# Side-chain swaps in a nanobody against a dioxygenase ferredoxin

The target is the ferredoxin subunit of a toluene 1,2-dioxygenase system from Thermaceae: MWVPVARLEQFENGRLVVRVEGEKTPVLLLYTGEEVFAIADVCTHDKNPLSDGPLDLTPGAETIQCTRHGARFNLRTGKATLPAPRPVKVYPARLEDGQVWLEV

The starting nanobody is: QVQLQESGGGLVQAGGSLRLSCAASGTDVSSYLMGWYRQAPGKQREWVAGIDSDGSTNYADFVKGRFTISRDNAKNTVFLQMNSLKPEDTAVYYCNRVGVPVSEKPAPWGKGTQVTVSS

This is the structural model for those sequences.
């Protein structure tokens, strides 16, 4: 089910964290100027929010890094590096006329 | 303090129509993406329709052109016109803001308005 969750004008420095009805954790939205990524805003190692983490925007290999112990999460697949033991949830996202949609 | 009050529900036969109202106070419905949600017994609350600050509208796929969301900014009220009602539309209907940034305080859910569609 696709739901609207935000407009681009709400983003600050390409980032926005939103509450989505029915989701247990907030969703981190990331806009690169071309694409929107959406992941659960939780590091699977220590439950720290990912929202302040450094981005690597290497095309096809985009990641965000947890600021606590340095686990990286792939923005397309959710796959994690150590020390995180599990992937983070990734949401299909699309941008349409300035409106961000998530598949939940 | 934000308050949301839903009304207009009732018992209607399949194929019938209802118009729901959501009166807001403590917020301005024209400033945000406002939505209607519904919750059937034993199910999660699900998004039905939304109206954004610029007046653009969007609908869940199951609506299939049967519902229309609108608003009256002067009355600070959002509406849901429901046509061609089916028994599976039976639920409590709620309004609230859609996609609330974590930096902002969410509005409490109202009591909702019951819609019951008989065959």
């Amino acid at each position: 089910m696709w739901v609207p969750v935000a407009r681009l004008e709400q983003f600050e420095n390409g980032r926005l964290v939103v509450r989505v009805e029915g989701e247990k954790t907030p969703v981190l939205l990331l806009y690169t100027g071309e694409e929107v990524f959406a992941i659960a805003d939780v590091c699977t190692h220590d439950k720290n929010p990912l929202s302040d983490g450094p981005l690597d925007l290497t095309p096809g290999a985009e990641t965000i890094q947890c600021t606590r112990h340095g686990a990286r999460f792939n923005l397309r697949t959710g796959k994690a590096t150590l020390p995180a033991p599990r992937p983070v949830k990734v949401y299909p996202a699309r941008l349409e006329d300035g409106q961000v949609w998530l598949e939940v | 303090q934000v308050q949301l009050q839903e009304s207009g529900g009732g018992l209607v036969q399949a194929g019938g129509s209802l118009r729901l109202s959501c009166a807001a106070s403590g917020t301005d419905v024209s400033s945000y993406l406002m939505g209607w949600y519904r919750q059937a017994p034993g199910k999660q609350r699900e998004w039905v329709a939304g109206i954004d600050s610029d007046g653009s509208t969007n609908y869940a796929d199951f609506v299939k052109g049967r519902f229309t969301i609108s608003r009256d900014n002067a009355k600070n009220t959002v509406f849901l016109q429901m046509n061609s009602l089916k028994p599976e539309d039976t639920a409590v209907y709620y309004c609230n803001r859609v996609g609330v940034p974590v930096s902002e305080k969410p509005a409490p859910w109202g009591k909702g308005t019951q819609v019951t569609v008989s065959s």

The site lies mostly along the target's N-terminal strand, the stretch from V17 to E21, and W101. Initially, the nanobody's CDR3 hydrogen-bonds to target V17 and R19, CDR1 touches P4, and CDR2 reaches R7 and W101. Framework aromatics add contacts with target M1, V3, P4, E21 and W101.

All structures here are computed, and every change in binding comes from a prediction model's assessment of the interface, with nothing measured. Each mutant is built from, and compared with, the best design so far, the incumbent. Numbering runs sequentially along each chain, without an antibody scheme.

## 1. P101D

In CDR3, P101 hydrogen-bonds through its backbone to target R19. With aspartate here, predicted affinity falls sharply, and the model finds no reliable docking arrangement. Proline's ring may have helped hold the loop in shape.

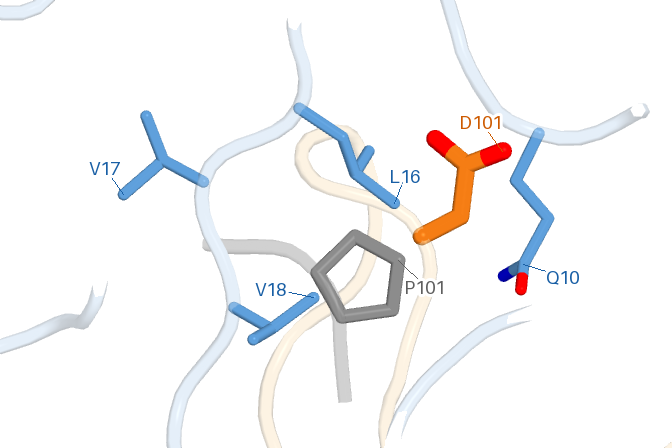
P101D laid onto the earlier pose, with the old side chain gray, the new one orange, and target Q10, L16, V17 and V18 blue. Dashes in these pictures mark polar contacts in a single prediction; the discussion ignores those that don't recur across predictions.

## 2. G99M

G99, also in CDR3, only grazes target V5, V18 and R19. The methionine mutant is strongly disfavored by the calculation. It has no dependable pose to inspect, but a flexible, greasy chain alone seems not to suit this spot.

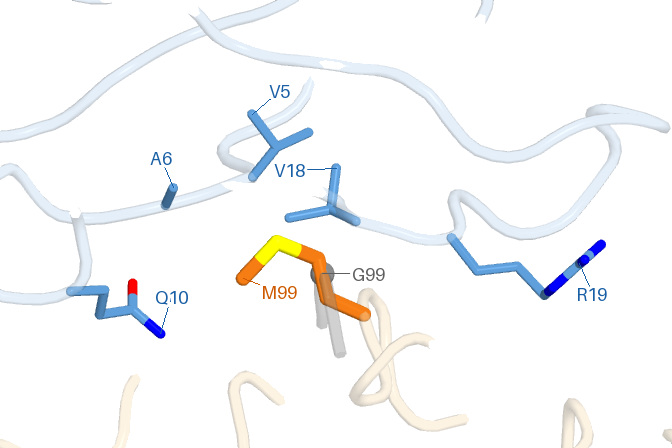
G99M near target V5, A6, Q10, V18 and R19.

## 3. V102T

CDR3's V102 lies against target V17, R19 and P26, with backbone hydrogen bonds to V17 and R19. Threonine is predicted to bind more weakly. Every contact survives, so the cost may come from putting a hydroxyl where a methyl met largely nonpolar surface.

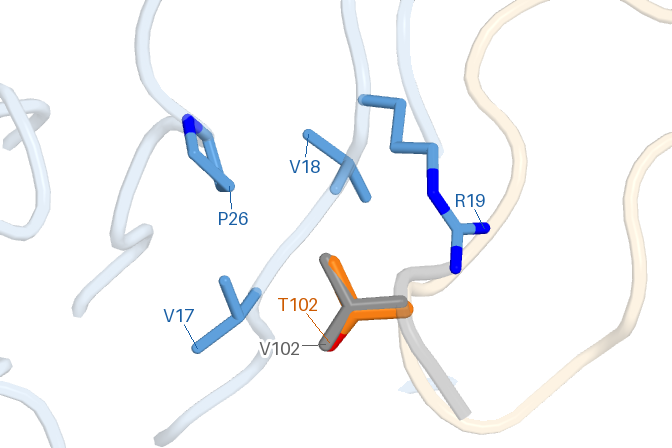
V102T beside target V17, V18, R19 and P26.

## 4. N58T + G99Y

N58 in CDR2 rests on target W101, while G99 skims target V5, V18 and R19. The double mutant is much less likely to bind, by the model. No convincing complex emerges, and this result alone cannot say which swap is responsible.

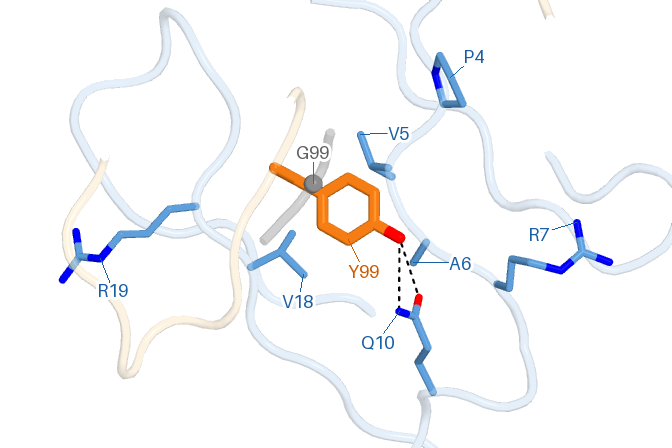
G99Y among target P4, V5, A6, R7, Q10, V18 and R19.

## 5. G99F

Phenylalanine replaces the glycine that brushes target V5, V18 and R19. Predicted affinity drops steeply, leaving no trustworthy pose. A plain aromatic ring apparently does no more here than methionine.

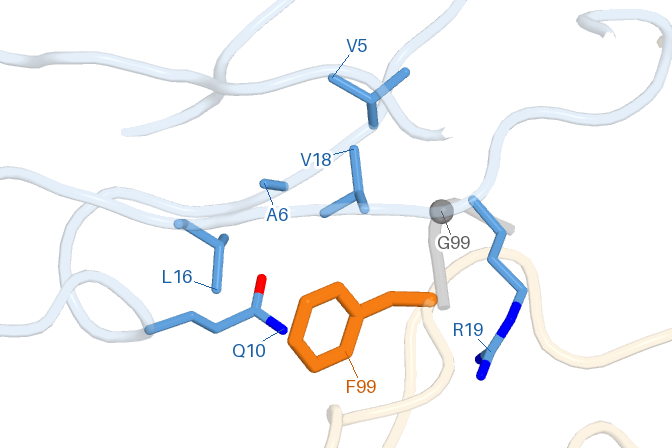
G99F laid onto the earlier pose, with target V5, A6, Q10, L16, V18 and R19.

## 6. G99Y

Tyrosine now goes in alone at the same lightly contacting glycine. This mutant is predicted to bind more tightly and becomes the incumbent.

Y99 nestles against target V5, A6, V18 and V20 and hydrogen-bonds to Q10. The loop's contacts also shift. Binder N96 and V98 gain hydrogen bonds to target E21, and V100 leans on R19, while the bonds from P101 to target R19 and from V102 to target V17 disappear.

Given the phenylalanine result, the hydroxyl probably matters, anchoring the ring at the polar edge of a hydrophobic patch. The comparison also implicates N58T in mutant 4.

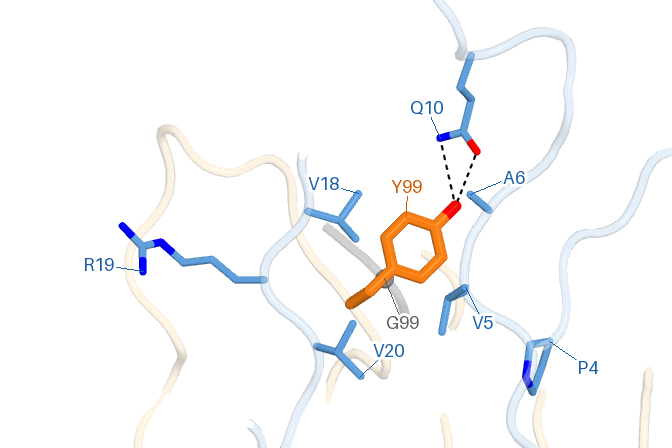
G99Y with target P4, V5, A6, Q10, V18, R19 and V20.

## 7. K105E

K105 in CDR3 has no lasting contact with the target. Reversing its charge leaves predicted affinity essentially unchanged, so the incumbent stays. Glutamate finds no steady partner either, which probably explains the indifference.

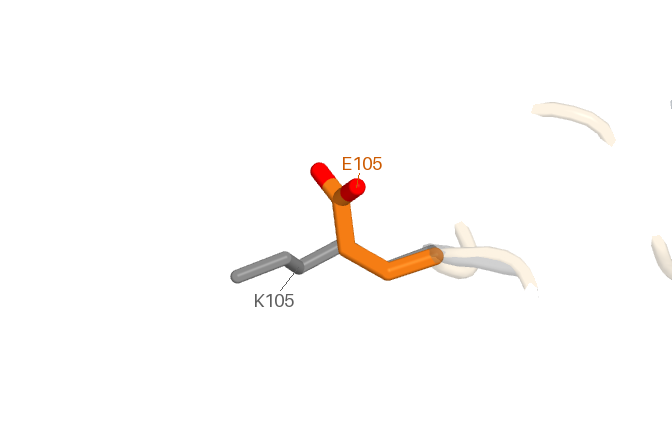
K105E, with no target residue close enough to draw.

## 8. Y99E

Y99 covers target V5, A6, V18 and V20 and bonds to Q10. The calculation heavily disfavors glutamate and cannot place the mutant with confidence. A carboxylate can accept hydrogen bonds, but it is probably a poor substitute for a ring among those nonpolar side chains.

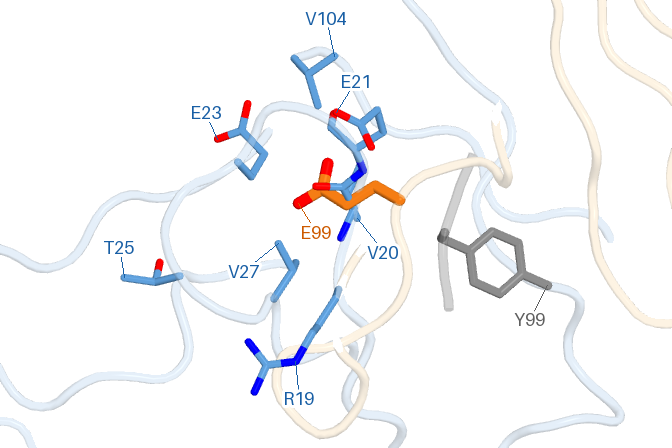
Y99E laid onto the earlier pose, with target R19, V20, E21, E23, T25, V27 and V104.

## 9. V100I

V100 in CDR3 pairs backbone to backbone with target R19 and leans against that residue. Predicted affinity rises with isoleucine, and the swap is kept. The contacts are the same, so they do not explain the gain. Possibly the extra carbon covers more of the arginine's aliphatic stem, while the beta-branch still suits an extended backbone.

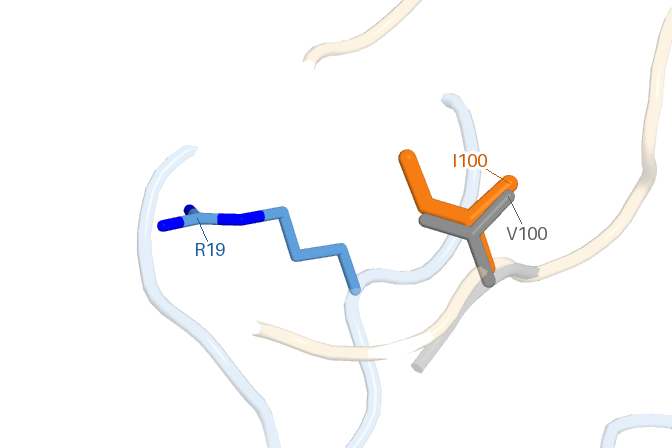
V100I next to target R19.

## 10. V102T

This swap returns in the incumbent carrying Y99 and I100, where V102 touches target V17, R19 and P26 and keeps its backbone bond to R19. The mutant is predicted to bind far more weakly, with no credible pose. Two backgrounds now suggest that a hydroxyl is unwelcome here.

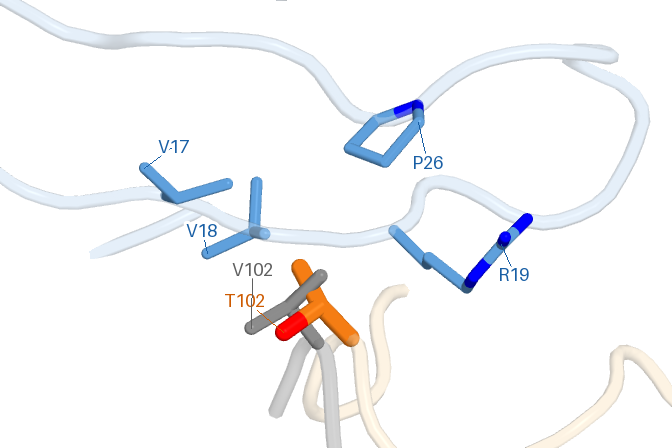
V102T alongside target V17, V18, R19 and P26.

## 11. D52E + V102S

D52 in CDR2 forms a salt bridge with target R7, and V102 sits on target V17, R19 and P26. By the model, the pair is far less likely to bind, and its placement is uncertain. Serine's polarity fits the pattern seen with threonine, but the longer acid at 52 could also contribute.

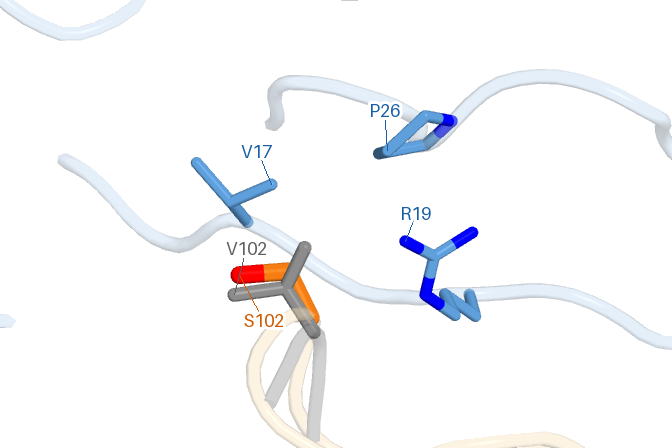
V102S near target V17, R19 and P26.

## 12. V98T

CDR3's V98 shares a backbone hydrogen bond with target E21. Threonine is disfavored by the calculation. It keeps that bond and touches target P4, but neighboring Y99 loses contact with target V20. A polar group beside P4 may fit poorly and unsettle the tyrosine.

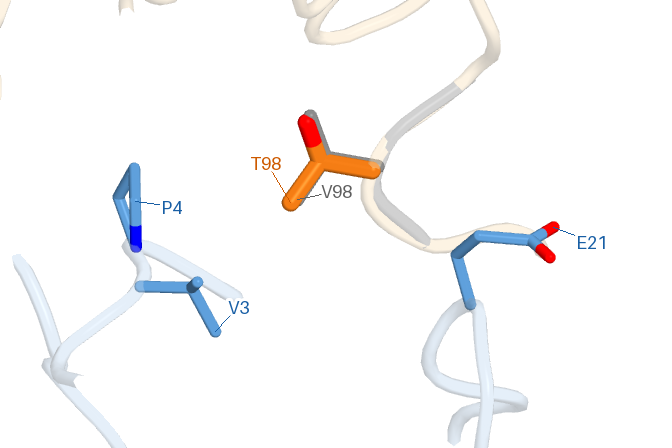
V98T with target V3, P4 and E21.

## 13. L33I + V102L

L33 in CDR1 contacts target P4, while V102 meets target V17, R19 and P26. Predicted affinity plunges, and no reliable complex forms. Both swaps preserve hydrophobicity, so shape is the likely problem, though it could lie at either position.

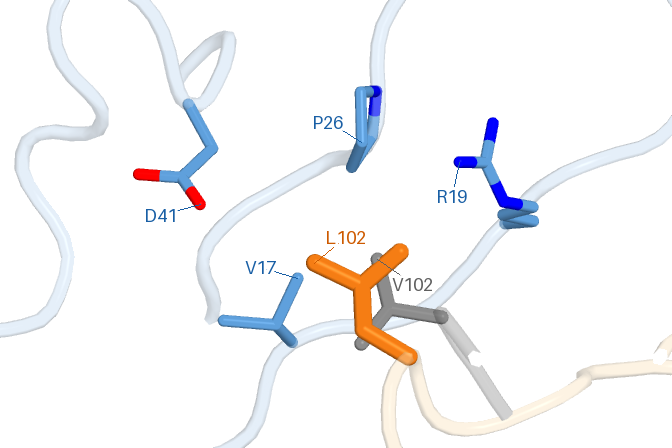
V102L near target V17, R19, P26 and D41.

## 14. N58L

N58 rests against target W101. With leucine, the nanobody is more likely to bind, by the model, and this mutant takes over as incumbent.

L58 reaches both target W101 and P4. Binder V98 also picks up P4, while V102 loses its packing against target R19. Leucine is close to asparagine in shape but nonpolar, which plausibly suits the tryptophan and proline rings better than an amide or the shorter, polar threonine.

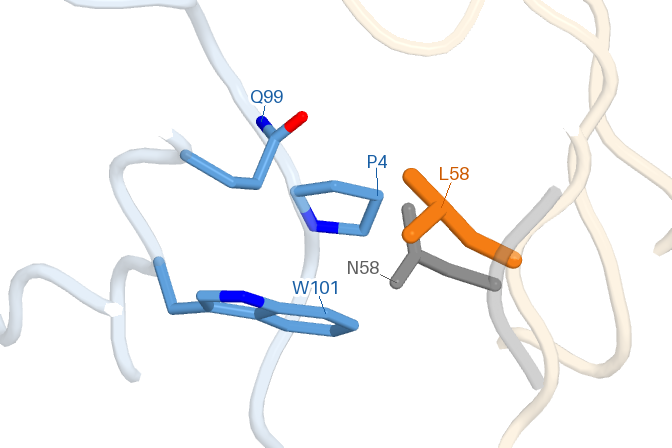
N58L beside target P4, Q99 and W101.

## 15. V98I

V98 now touches target P4 as well as bonding to the backbone of E21. Isoleucine is predicted to bind much more weakly. Both interactions remain, so the contacts offer no explanation. Together with the threonine result, this suggests a preference for valine's size as well as its nonpolar character.

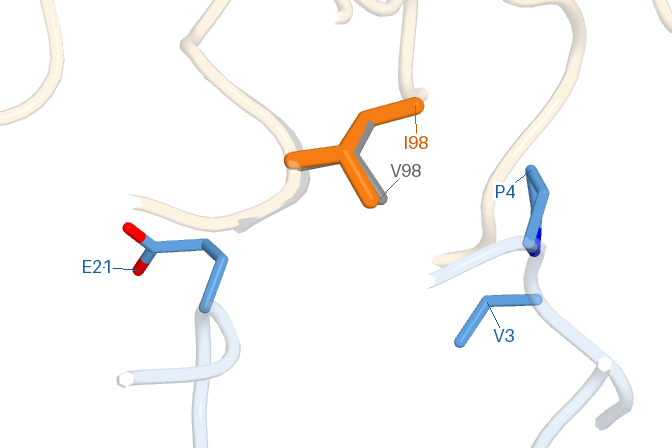
V98I next to target V3, P4 and E21.

## 16. S56R + V102P

S56 in CDR2 has no consistent target partner. V102 contacts target V17 and P26, with a backbone bond to R19. The calculation favors the pair, and both swaps are carried forward.

R56 forms a salt bridge with target E9 and lies against R7, despite their like charges. P102 retains target V17 and the R19 bond but gives up P26, and binder L58 adds a contact with target Q99. The salt bridge may help, as may a stiffer loop, but neither swap was tested alone.

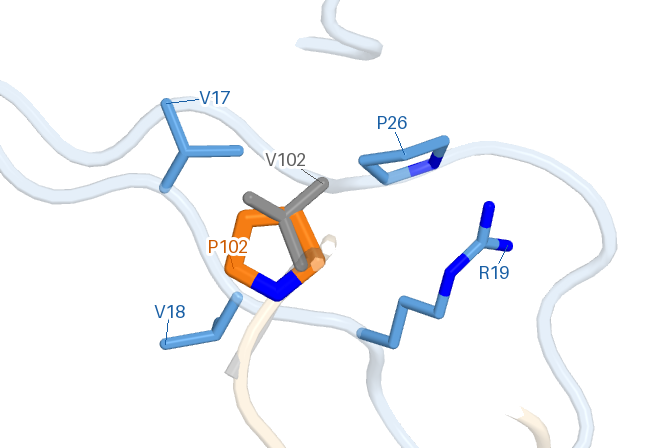
V102P with target V17, V18, R19 and P26.

## The best design

The overall best is mutant 16, carrying S56R + N58L + G99Y + V100I + V102P: QVQLQESGGGLVQAGGSLRLSCAASGTDVSSYLMGWYRQAPGKQREWVAGIDSDGRTLYADFVKGRFTISRDNAKNTVFLQMNSLKPEDTAVYYCNRVYIPPSEKPAPWGKGTQVTVSS

It is predicted to bind far more tightly than the starting nanobody, and the model is confident in its interface.

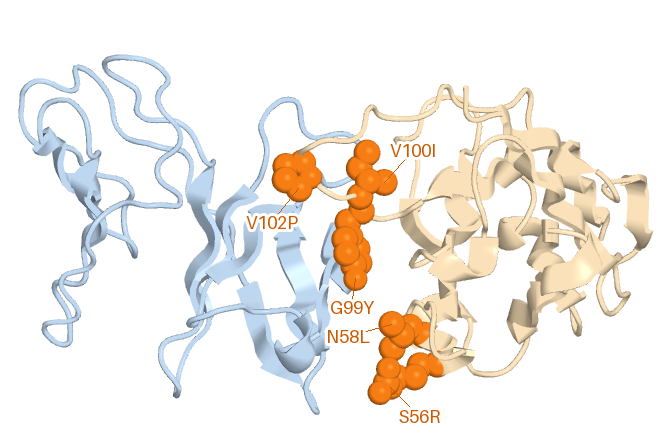
The final complex, with the target pale blue, the binder pale orange, and side chains that differ from the start as orange spheres.

## What this target wants

The predictions favor tyrosine at binder position 99, with its ring on target V5, A6 and V18 and hydrogen bonds to Q10 and the V5 backbone. Glycine does worse there, and methionine, phenylalanine and glutamate are strongly disfavored.

Around it, the model prefers a CDR3 that pairs with the target backbone: valine at 98 against target E21, and isoleucine at 100 against R19. Binder N96 and W109 also hydrogen-bond to E21, while the backbones of P102 and E104 hold R19. Position 102 appears to need a compact nonpolar residue, either valine or, alongside R56, proline.

The surface around target P4 and W101 favors hydrophobic cover, supplied by binder L33, W47 and L58. Arginine at 56 can reach target E9, though its separate value is unknown, and like charges remain close between binder R56 and target R7 and between binder D54 and target E9.

The predictions argue against aspartate at 101, threonine at 98 or 102, isoleucine at 98, and probably threonine at 58. D52E + V102S and L33I + V102L are disfavored as pairs, while reversing the charge at 105 makes little computed difference.